# Stepwise mutation of a nanobody against a bacterial NusB/RsmB/TIM44 domain-containing protein

The target was a bacterial NusB/RsmB/TIM44 domain-containing protein.

Target sequence: MKDFRAISFESIFNSDINFEHTEVVKNKLEDNQLLRCNQLLENTKLNNERIINSIETYSNNWSYARIGKVEKCTLILGISELIMNLTPKKVVISEWVKLTDKHSSQSGAKFVNGILNAVSNEIE

Starting nanobody, numbered sequentially along the chain: QLQLVESGGGLVQAGGSMRLSCAASRNIENQIMGWHRQAPGKQRELVAKIFNDNTDYADSVKGRFTISRDNTKNTVYLQMNSLKVEDTAVYYCAAWLPVLLMTYWGQGTQVTVSS

This is the structural model for those sequences.
Amino acid sequence: MKDFRAISFESIFNSDINFEHTEVVKNKLEDNQLLRCNQLLENTKLNNERIINSIETYSNNWSYARIGKVEKCTLILGISELIMNLTPKKVVISEWVKLTDKHSSQSGAKFVNGILNAVSNEIE
Amino acid sequence: QLQLVESGGGLVQAGGSMRLSCAASRNIENQIMGWHRQAPGKQRELVAKIFNDNTDYADSVKGRFTISRDNTKNTVYLQMNSLKVEDTAVYYCAAWLPVLLMTYWGQGTQVTVSS
Repeated sequence: MKDFRAISFESIFNSDINFEHTEVVKNKLEDNQLLRCNQLLENTKLNNERIINSIETYSNNWSYARIGKVEKCTLILGISELIMNLTPKKVVISEWVKLTDKHSSQSGAKFVNGILNAVSNEIE
Repeated sequence: QLQLVESGGGLVQAGGSMRLSCAASRNIENQIMGWHRQAPGKQRELVAKIFNDNTDYADSVKGRFTISRDNTKNTVYLQMNSLKVEDTAVYYCAAWLPVLLMTYWGQGTQVTVSS
């Protein structure tokens, strides 16, 4: 069974990072993982502008255009989960870095790790 | 809060060198840090910034100024070489927090370059 991070990643990756749908389907969320997925996606939508701005700033504006789609998705969702502050920050970072390594590369994972750590320092 | 205290400013002859220091009250690892300056009657301008291995400089100081940091001392440095009279300004240390939409500033240190 996929966890909520994998489901959220697939959702925004397949939509080309398009958050047109606003409705959260609560009555289909008897599974705790689907509930967490919907919470993460909704928070991502609500905070989309500041999430993207932080990625651009920490990656230097020119680097953002060259960030791979996997890394964009995991950064967006990872920053969103850090903002929610419901899971220990080390766990959040580790899980999104693992997912980046799985779907992209070790260098992509190191890049995501650096940015997620920088973001986490702001929130504490 | 994050507090920033600059030091190292003073009077220097044109062509000389000077090193500014900025002590931070907390760990600056993975923090975007920078130096700005403001000459009398002019707007404050970015001089240099540093984040991890990435540095960036204003065109007017490239090749002459070097930003660096020592995370073990929570300190950012600005090495200024080949100083010119037009480098005369109050130099401010800054930390930028893009997720919180905040910038922290030091109180500044005067650099005066005499001809």

Every statement about binding came from a computed assessment of a predicted interface; neither structures nor outcomes were measured.

Step 1. L100Y, in CDR3 of the nanobody, was expected to reduce affinity relative to the starting design. Neither version could be placed reliably on the target, so no contacts were available to explain the difference. The starting design remained the current lead.

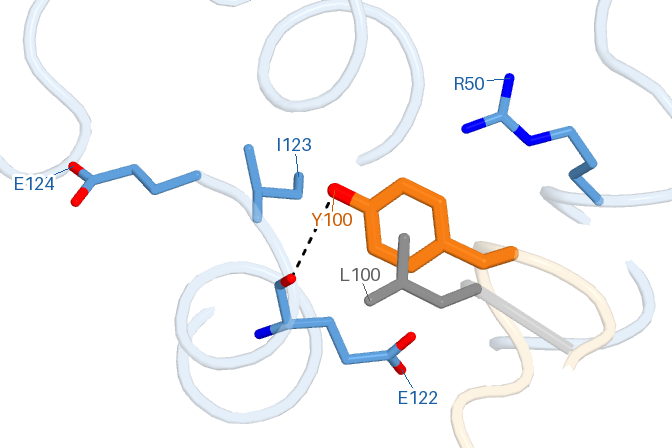
L100Y is shown with the old side chain in gray, the new one in orange, and target R50, E122, I123 and E124 in blue. These views use one predicted model apiece and draw its polar contacts as dashes; a bond that most other predictions lack is treated as absent in the text.

Step 2. V99L, in CDR3, was expected to enhance affinity. A well-defined binding mode emerged, in which L99 lay against target R50, S54, I83 and I123 and formed backbone hydrogen bonds with R50 and E122. Leucine extends further than valine and probably anchored the loop by reaching the two nonpolar isoleucines. This variant became the current lead.

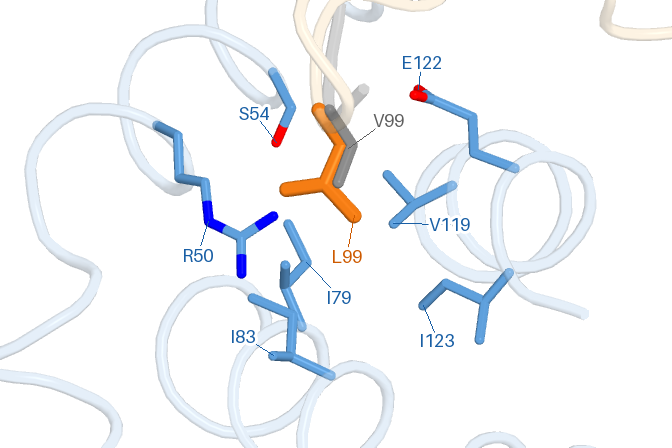
V99L is shown among target R50, S54, I83, E122 and I123.

Step 3. I32V/N54W/L99Q, one mutation in each CDR, was expected to reduce affinity sharply and was discarded. In the current lead, binder I32 contacted target T57 and Y58, binder N54 met target N60, and L99 reached target I83 and I123. The variant had no dependable binding mode. A polar glutamine at the nonpolar anchor was a plausible cause, although the three effects could not be separated.

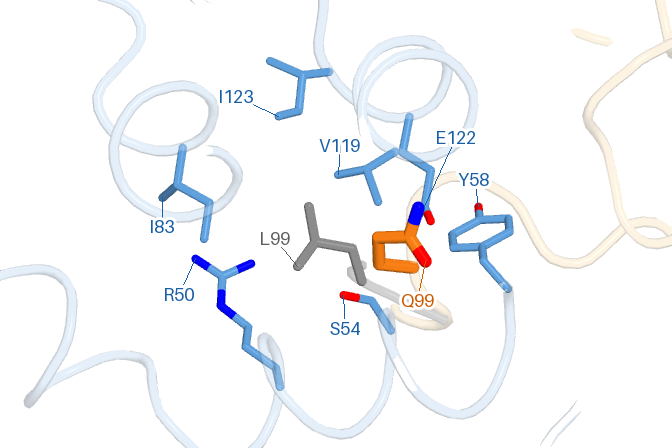
L99Q is overlaid on the earlier design's pose, near target R50, S54, I83 and I123.

Step 4. With L97H, in CDR3, a large drop in affinity was predicted. L97 had rested against target E122, whereas the histidine variant could not be positioned with confidence. Leucine may have covered the aliphatic part of the glutamate in a way that the more polar imidazole could not. L97 was retained.

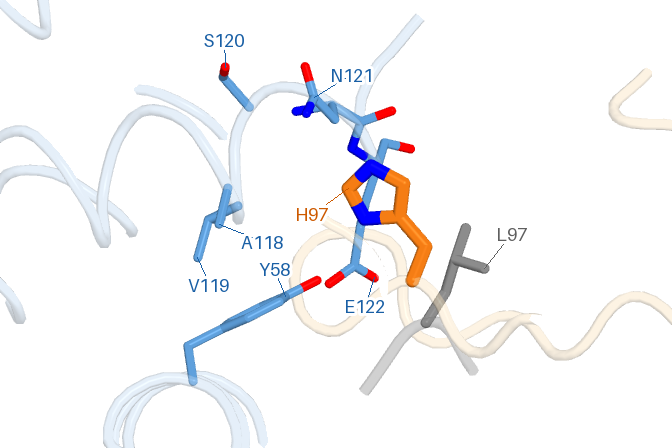
L97H is overlaid on the earlier design's pose, beside target Y58, A118, N121 and E122.

Step 5. The CDR1 mutation N30Y was expected to enhance affinity and was carried forward. N30 had contacted only target A118, while Y30 spanned G114, N117 and A118. Glycine and alanine leave a flat patch on a helix, which likely suited the aromatic ring. The gain came although binder P98 lost its contact with target S54 and its backbone hydrogen bond to target N53, and L99 lost its backbone bond to target R50.

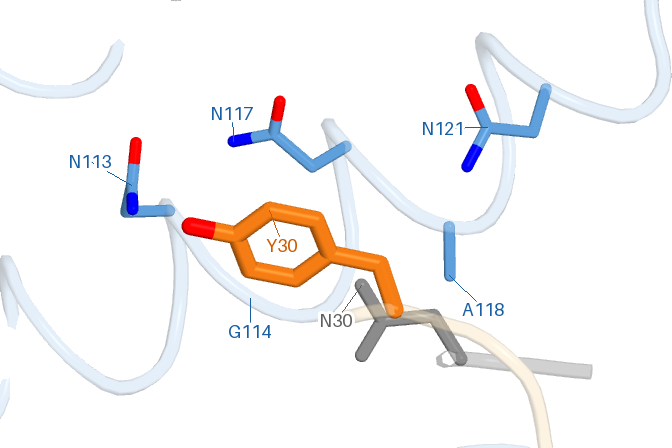
N30Y is shown alongside target G114, N117 and A118.

Step 6. Predicted affinity rose with L101Y, in CDR3, which entered the current lead. L101 had made no consistent contact, but Y101 lay against target R50 and N53. Binder P98 regained both lost interactions, and L99 acquired a backbone hydrogen bond to target S54. The larger ring thus appeared both to extend the interface and to help seat the loop.

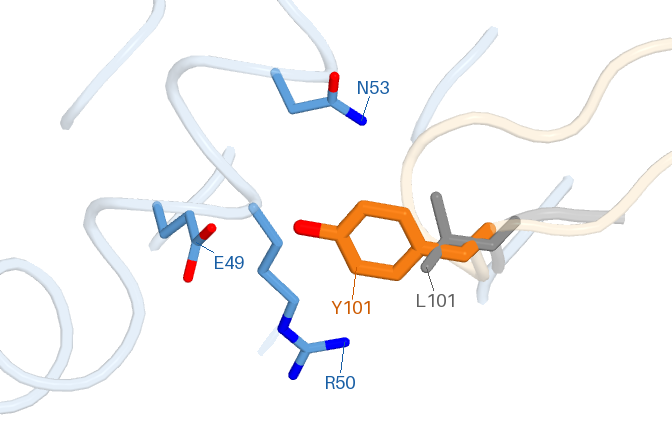
L101Y is shown with target E49, R50 and N53.

Step 7. I32L/W96D/M102E, spanning CDR1 and CDR3, was expected to enhance affinity, and all three mutations were kept. The contacts did not explain the gain. L32 met target T57 and Y58 as isoleucine had, binder position 96 still only grazed Y58, and position 102 still lacked a lasting contact. No single mutation could be credited.

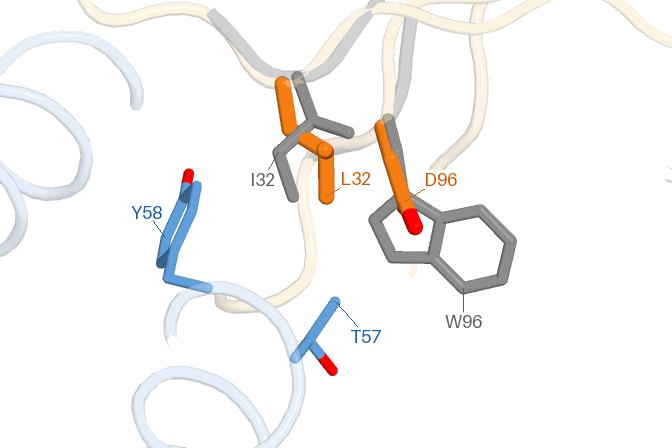
I32L and W96D are shown near target T57 and Y58.

Step 8. P98M, in CDR3, was expected to reduce affinity greatly. Methionine kept proline's contacts with target S54, T57 and Y58, but its backbone hydrogen bonds went to Y58 and E122 instead of N53. Elsewhere, binder Y30 lost target A118, Y101 lost target R50, and L99 lost its backbone bond to target S54. These scattered losses suggested that the rigid proline held the loop in a shape on which other contacts depended. P98 stayed.

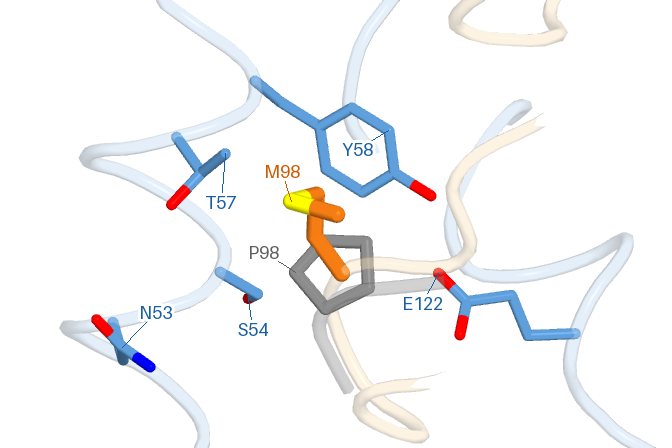
P98M is shown with target N53, S54, T57, Y58 and E122.

Step 9. N52Q, in CDR2, left expected affinity essentially unchanged and was not adopted. Both amides merely brushed target G114, so the extra methylene apparently added nothing useful.

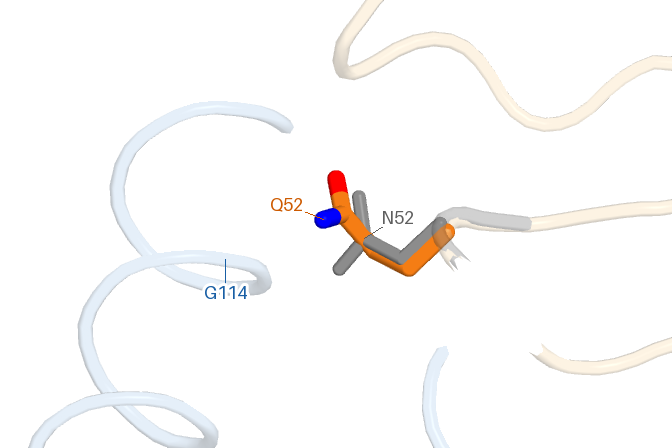
N52Q is shown next to target G114.

Step 10. For F51P/P98R/L100I, in CDR2 and CDR3, a steep loss of affinity was predicted, and the current lead stood. Binder F51 had covered target Y58, G114, I115 and A118, P98 had sat against target S54, T57 and Y58, and L100 had engaged target E122. No reliable complex was obtained for the variant. Removing either the broad aromatic contact or the loop's proline could account for this, the latter in keeping with step 8.

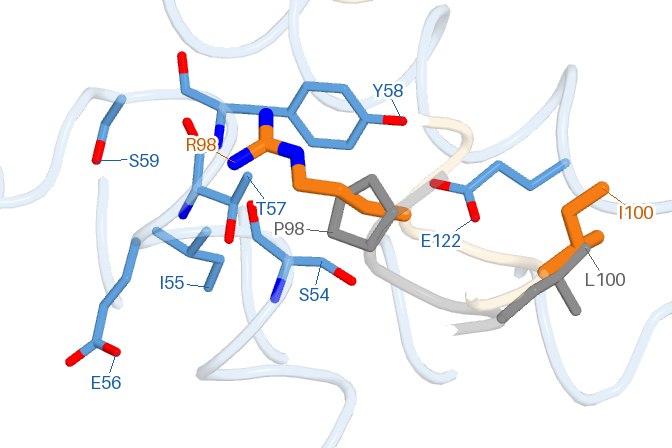
P98R and L100I are overlaid on the earlier design's pose, near target S54, T57, Y58 and E122.

Step 11. L99Y/L100I/Y101F, all in CDR3, was expected to reduce affinity and was set aside. Y99 kept leucine's packing partners and gained hydrogen bonds to target R50, but lost the backbone bond to target S54. I100 held only its backbone bond to target E122, and F101 scarcely reached target R50 and N53. Binder K49 gained a contact with target N60. Looser packing at binder positions 100 and 101 may have outweighed the new interactions, though no mutation was isolated.

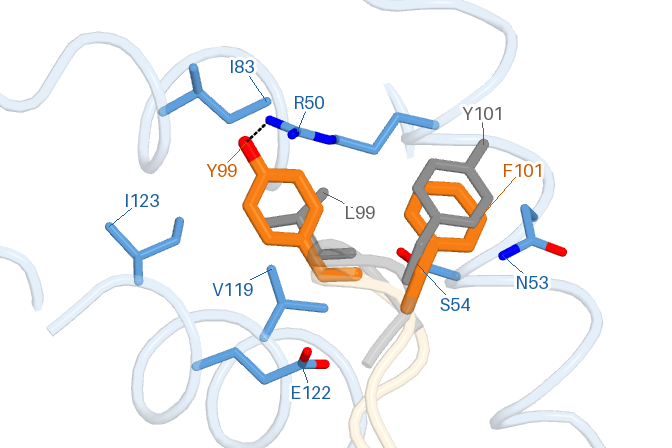
L99Y and Y101F are shown with target R50, N53, S54, I83 and E122.

Step 12. L100K, in CDR3, was expected to have little effect on affinity. Like leucine, lysine lay against target E122 and made a backbone hydrogen bond to it, and no salt bridge appeared despite the opposite charges. Its aliphatic stem probably stood in for leucine. The current lead kept L100.

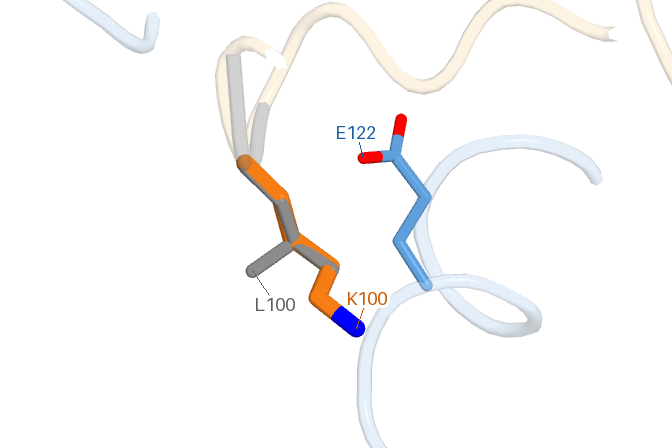
L100K is shown beside target E122.

Step 13. Expected affinity fell with L32N, in CDR1. L32 had contacted both target T57 and Y58, whereas asparagine reached only Y58. The polar amide was presumably a poorer match for the threonine methyl and the tyrosine ring, and the mutation was dropped.

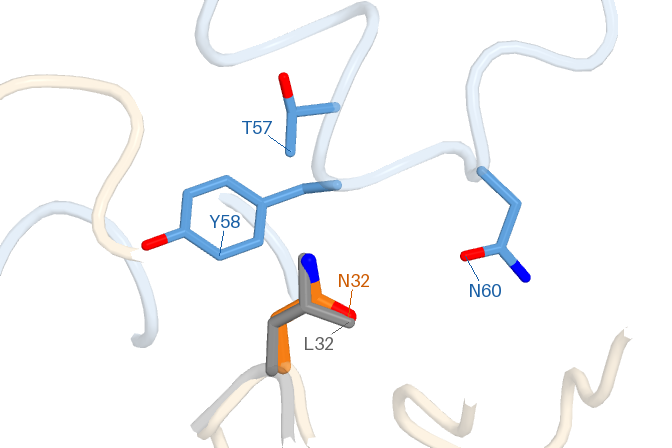
L32N is shown with target T57, Y58 and N60.

Step 14. N52L, in CDR2, made no appreciable difference to predicted affinity. Leucine turned a glancing contact with target G114 into a closer one, but this small added surface seemed to count for little. N52 remained in the current lead.

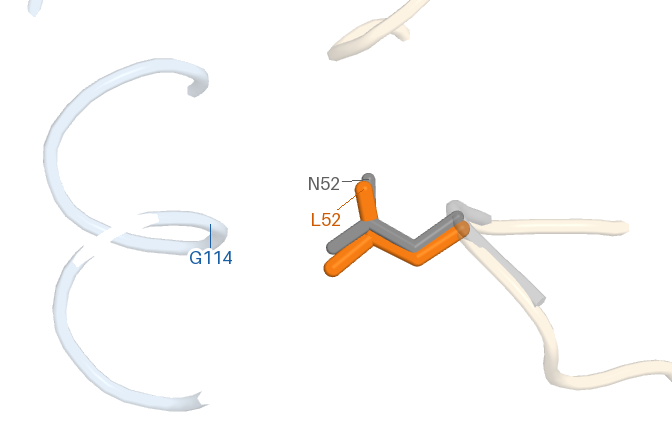
N52L is shown near target G114.

Step 15. N52L/D96Y/L97F, in CDR2 and CDR3, was expected to leave affinity about the same and was not carried forward. L52 again lay against target G114, Y96 skimmed target Y58 as aspartate had, and F97 preserved the contact with target E122. Tolerance of phenylalanine, at least in this combination, suggested that histidine's polarity had mattered more than its ring shape in step 4.

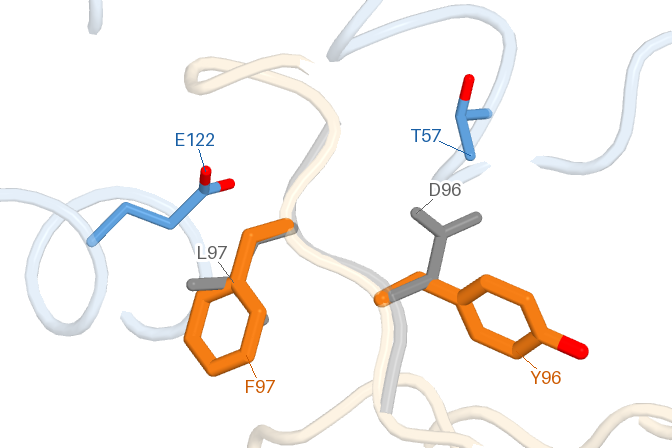
L97F and D96Y are shown with target T57 and E122.

Step 16. No real change in affinity was expected from D96R, in CDR3, and D96 was kept. Aspartate had only grazed target Y58, while arginine settled against target T57. The indifference to a charge reversal implied that this position contributed little through electrostatics.

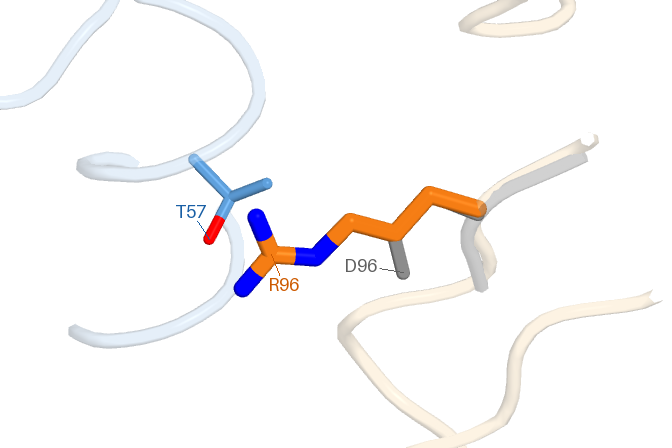
D96R is shown beside target T57.

The best design overall was the lead established in step 7. It carried N30Y/I32L/W96D/V99L/L101Y/M102E, had a confidently modelled interface, and was expected to bind far more strongly than the starting nanobody.

Final sequence: QLQLVESGGGLVQAGGSMRLSCAASRNIEYQLMGWHRQAPGKQRELVAKIFNDNTDYADSVKGRFTISRDNTKNTVYLQMNSLKVEDTAVYYCAADLPLLYETYWGQGTQVTVSS

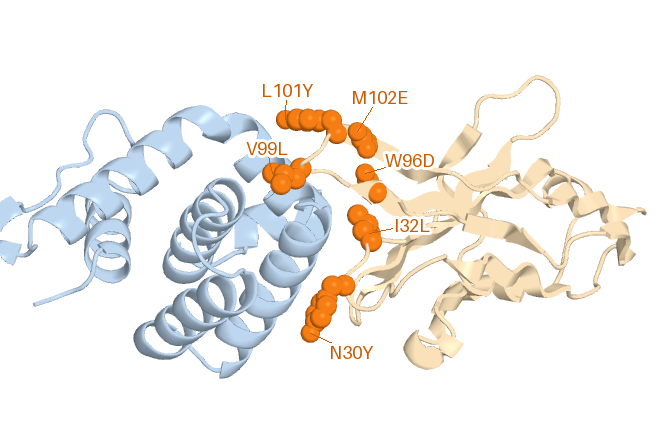
The final complex is shown with the target in pale blue, the binder in pale orange, and side chains that differ from the start as orange spheres.

Taken together, the predictions favored a binder that laid nonpolar and aromatic side chains across the target's helices. In CDR3, they favored proline at 98, apparently to shape the loop, leucine at 99 to reach target I83 and I123, and tyrosine at 101 against target R50 and N53. Backbone hydrogen bonds tied this loop to target N53, S54 and E122. Against E122, binder position 97 suited a hydrophobic residue, and position 100 accepted leucine or lysine.

In CDR1, the predictions favored tyrosine at 30 over target G114, N117 and A118, and an aliphatic residue at 32 against target T57 and Y58. In CDR2, binder F51 spanned target Y58, G114, I115 and A118, binder D53 formed a salt bridge with target K110, and binder D56 hydrogen-bonded to target N60, although none of the three was mutated alone.

Binder positions 52 and 96 tolerated varied chemistry without predicted benefit. The changes to avoid, on these predictions, were polar residues at 32, 97 and probably 99, replacement of P98, and the combined change L99Y/L100I/Y101F.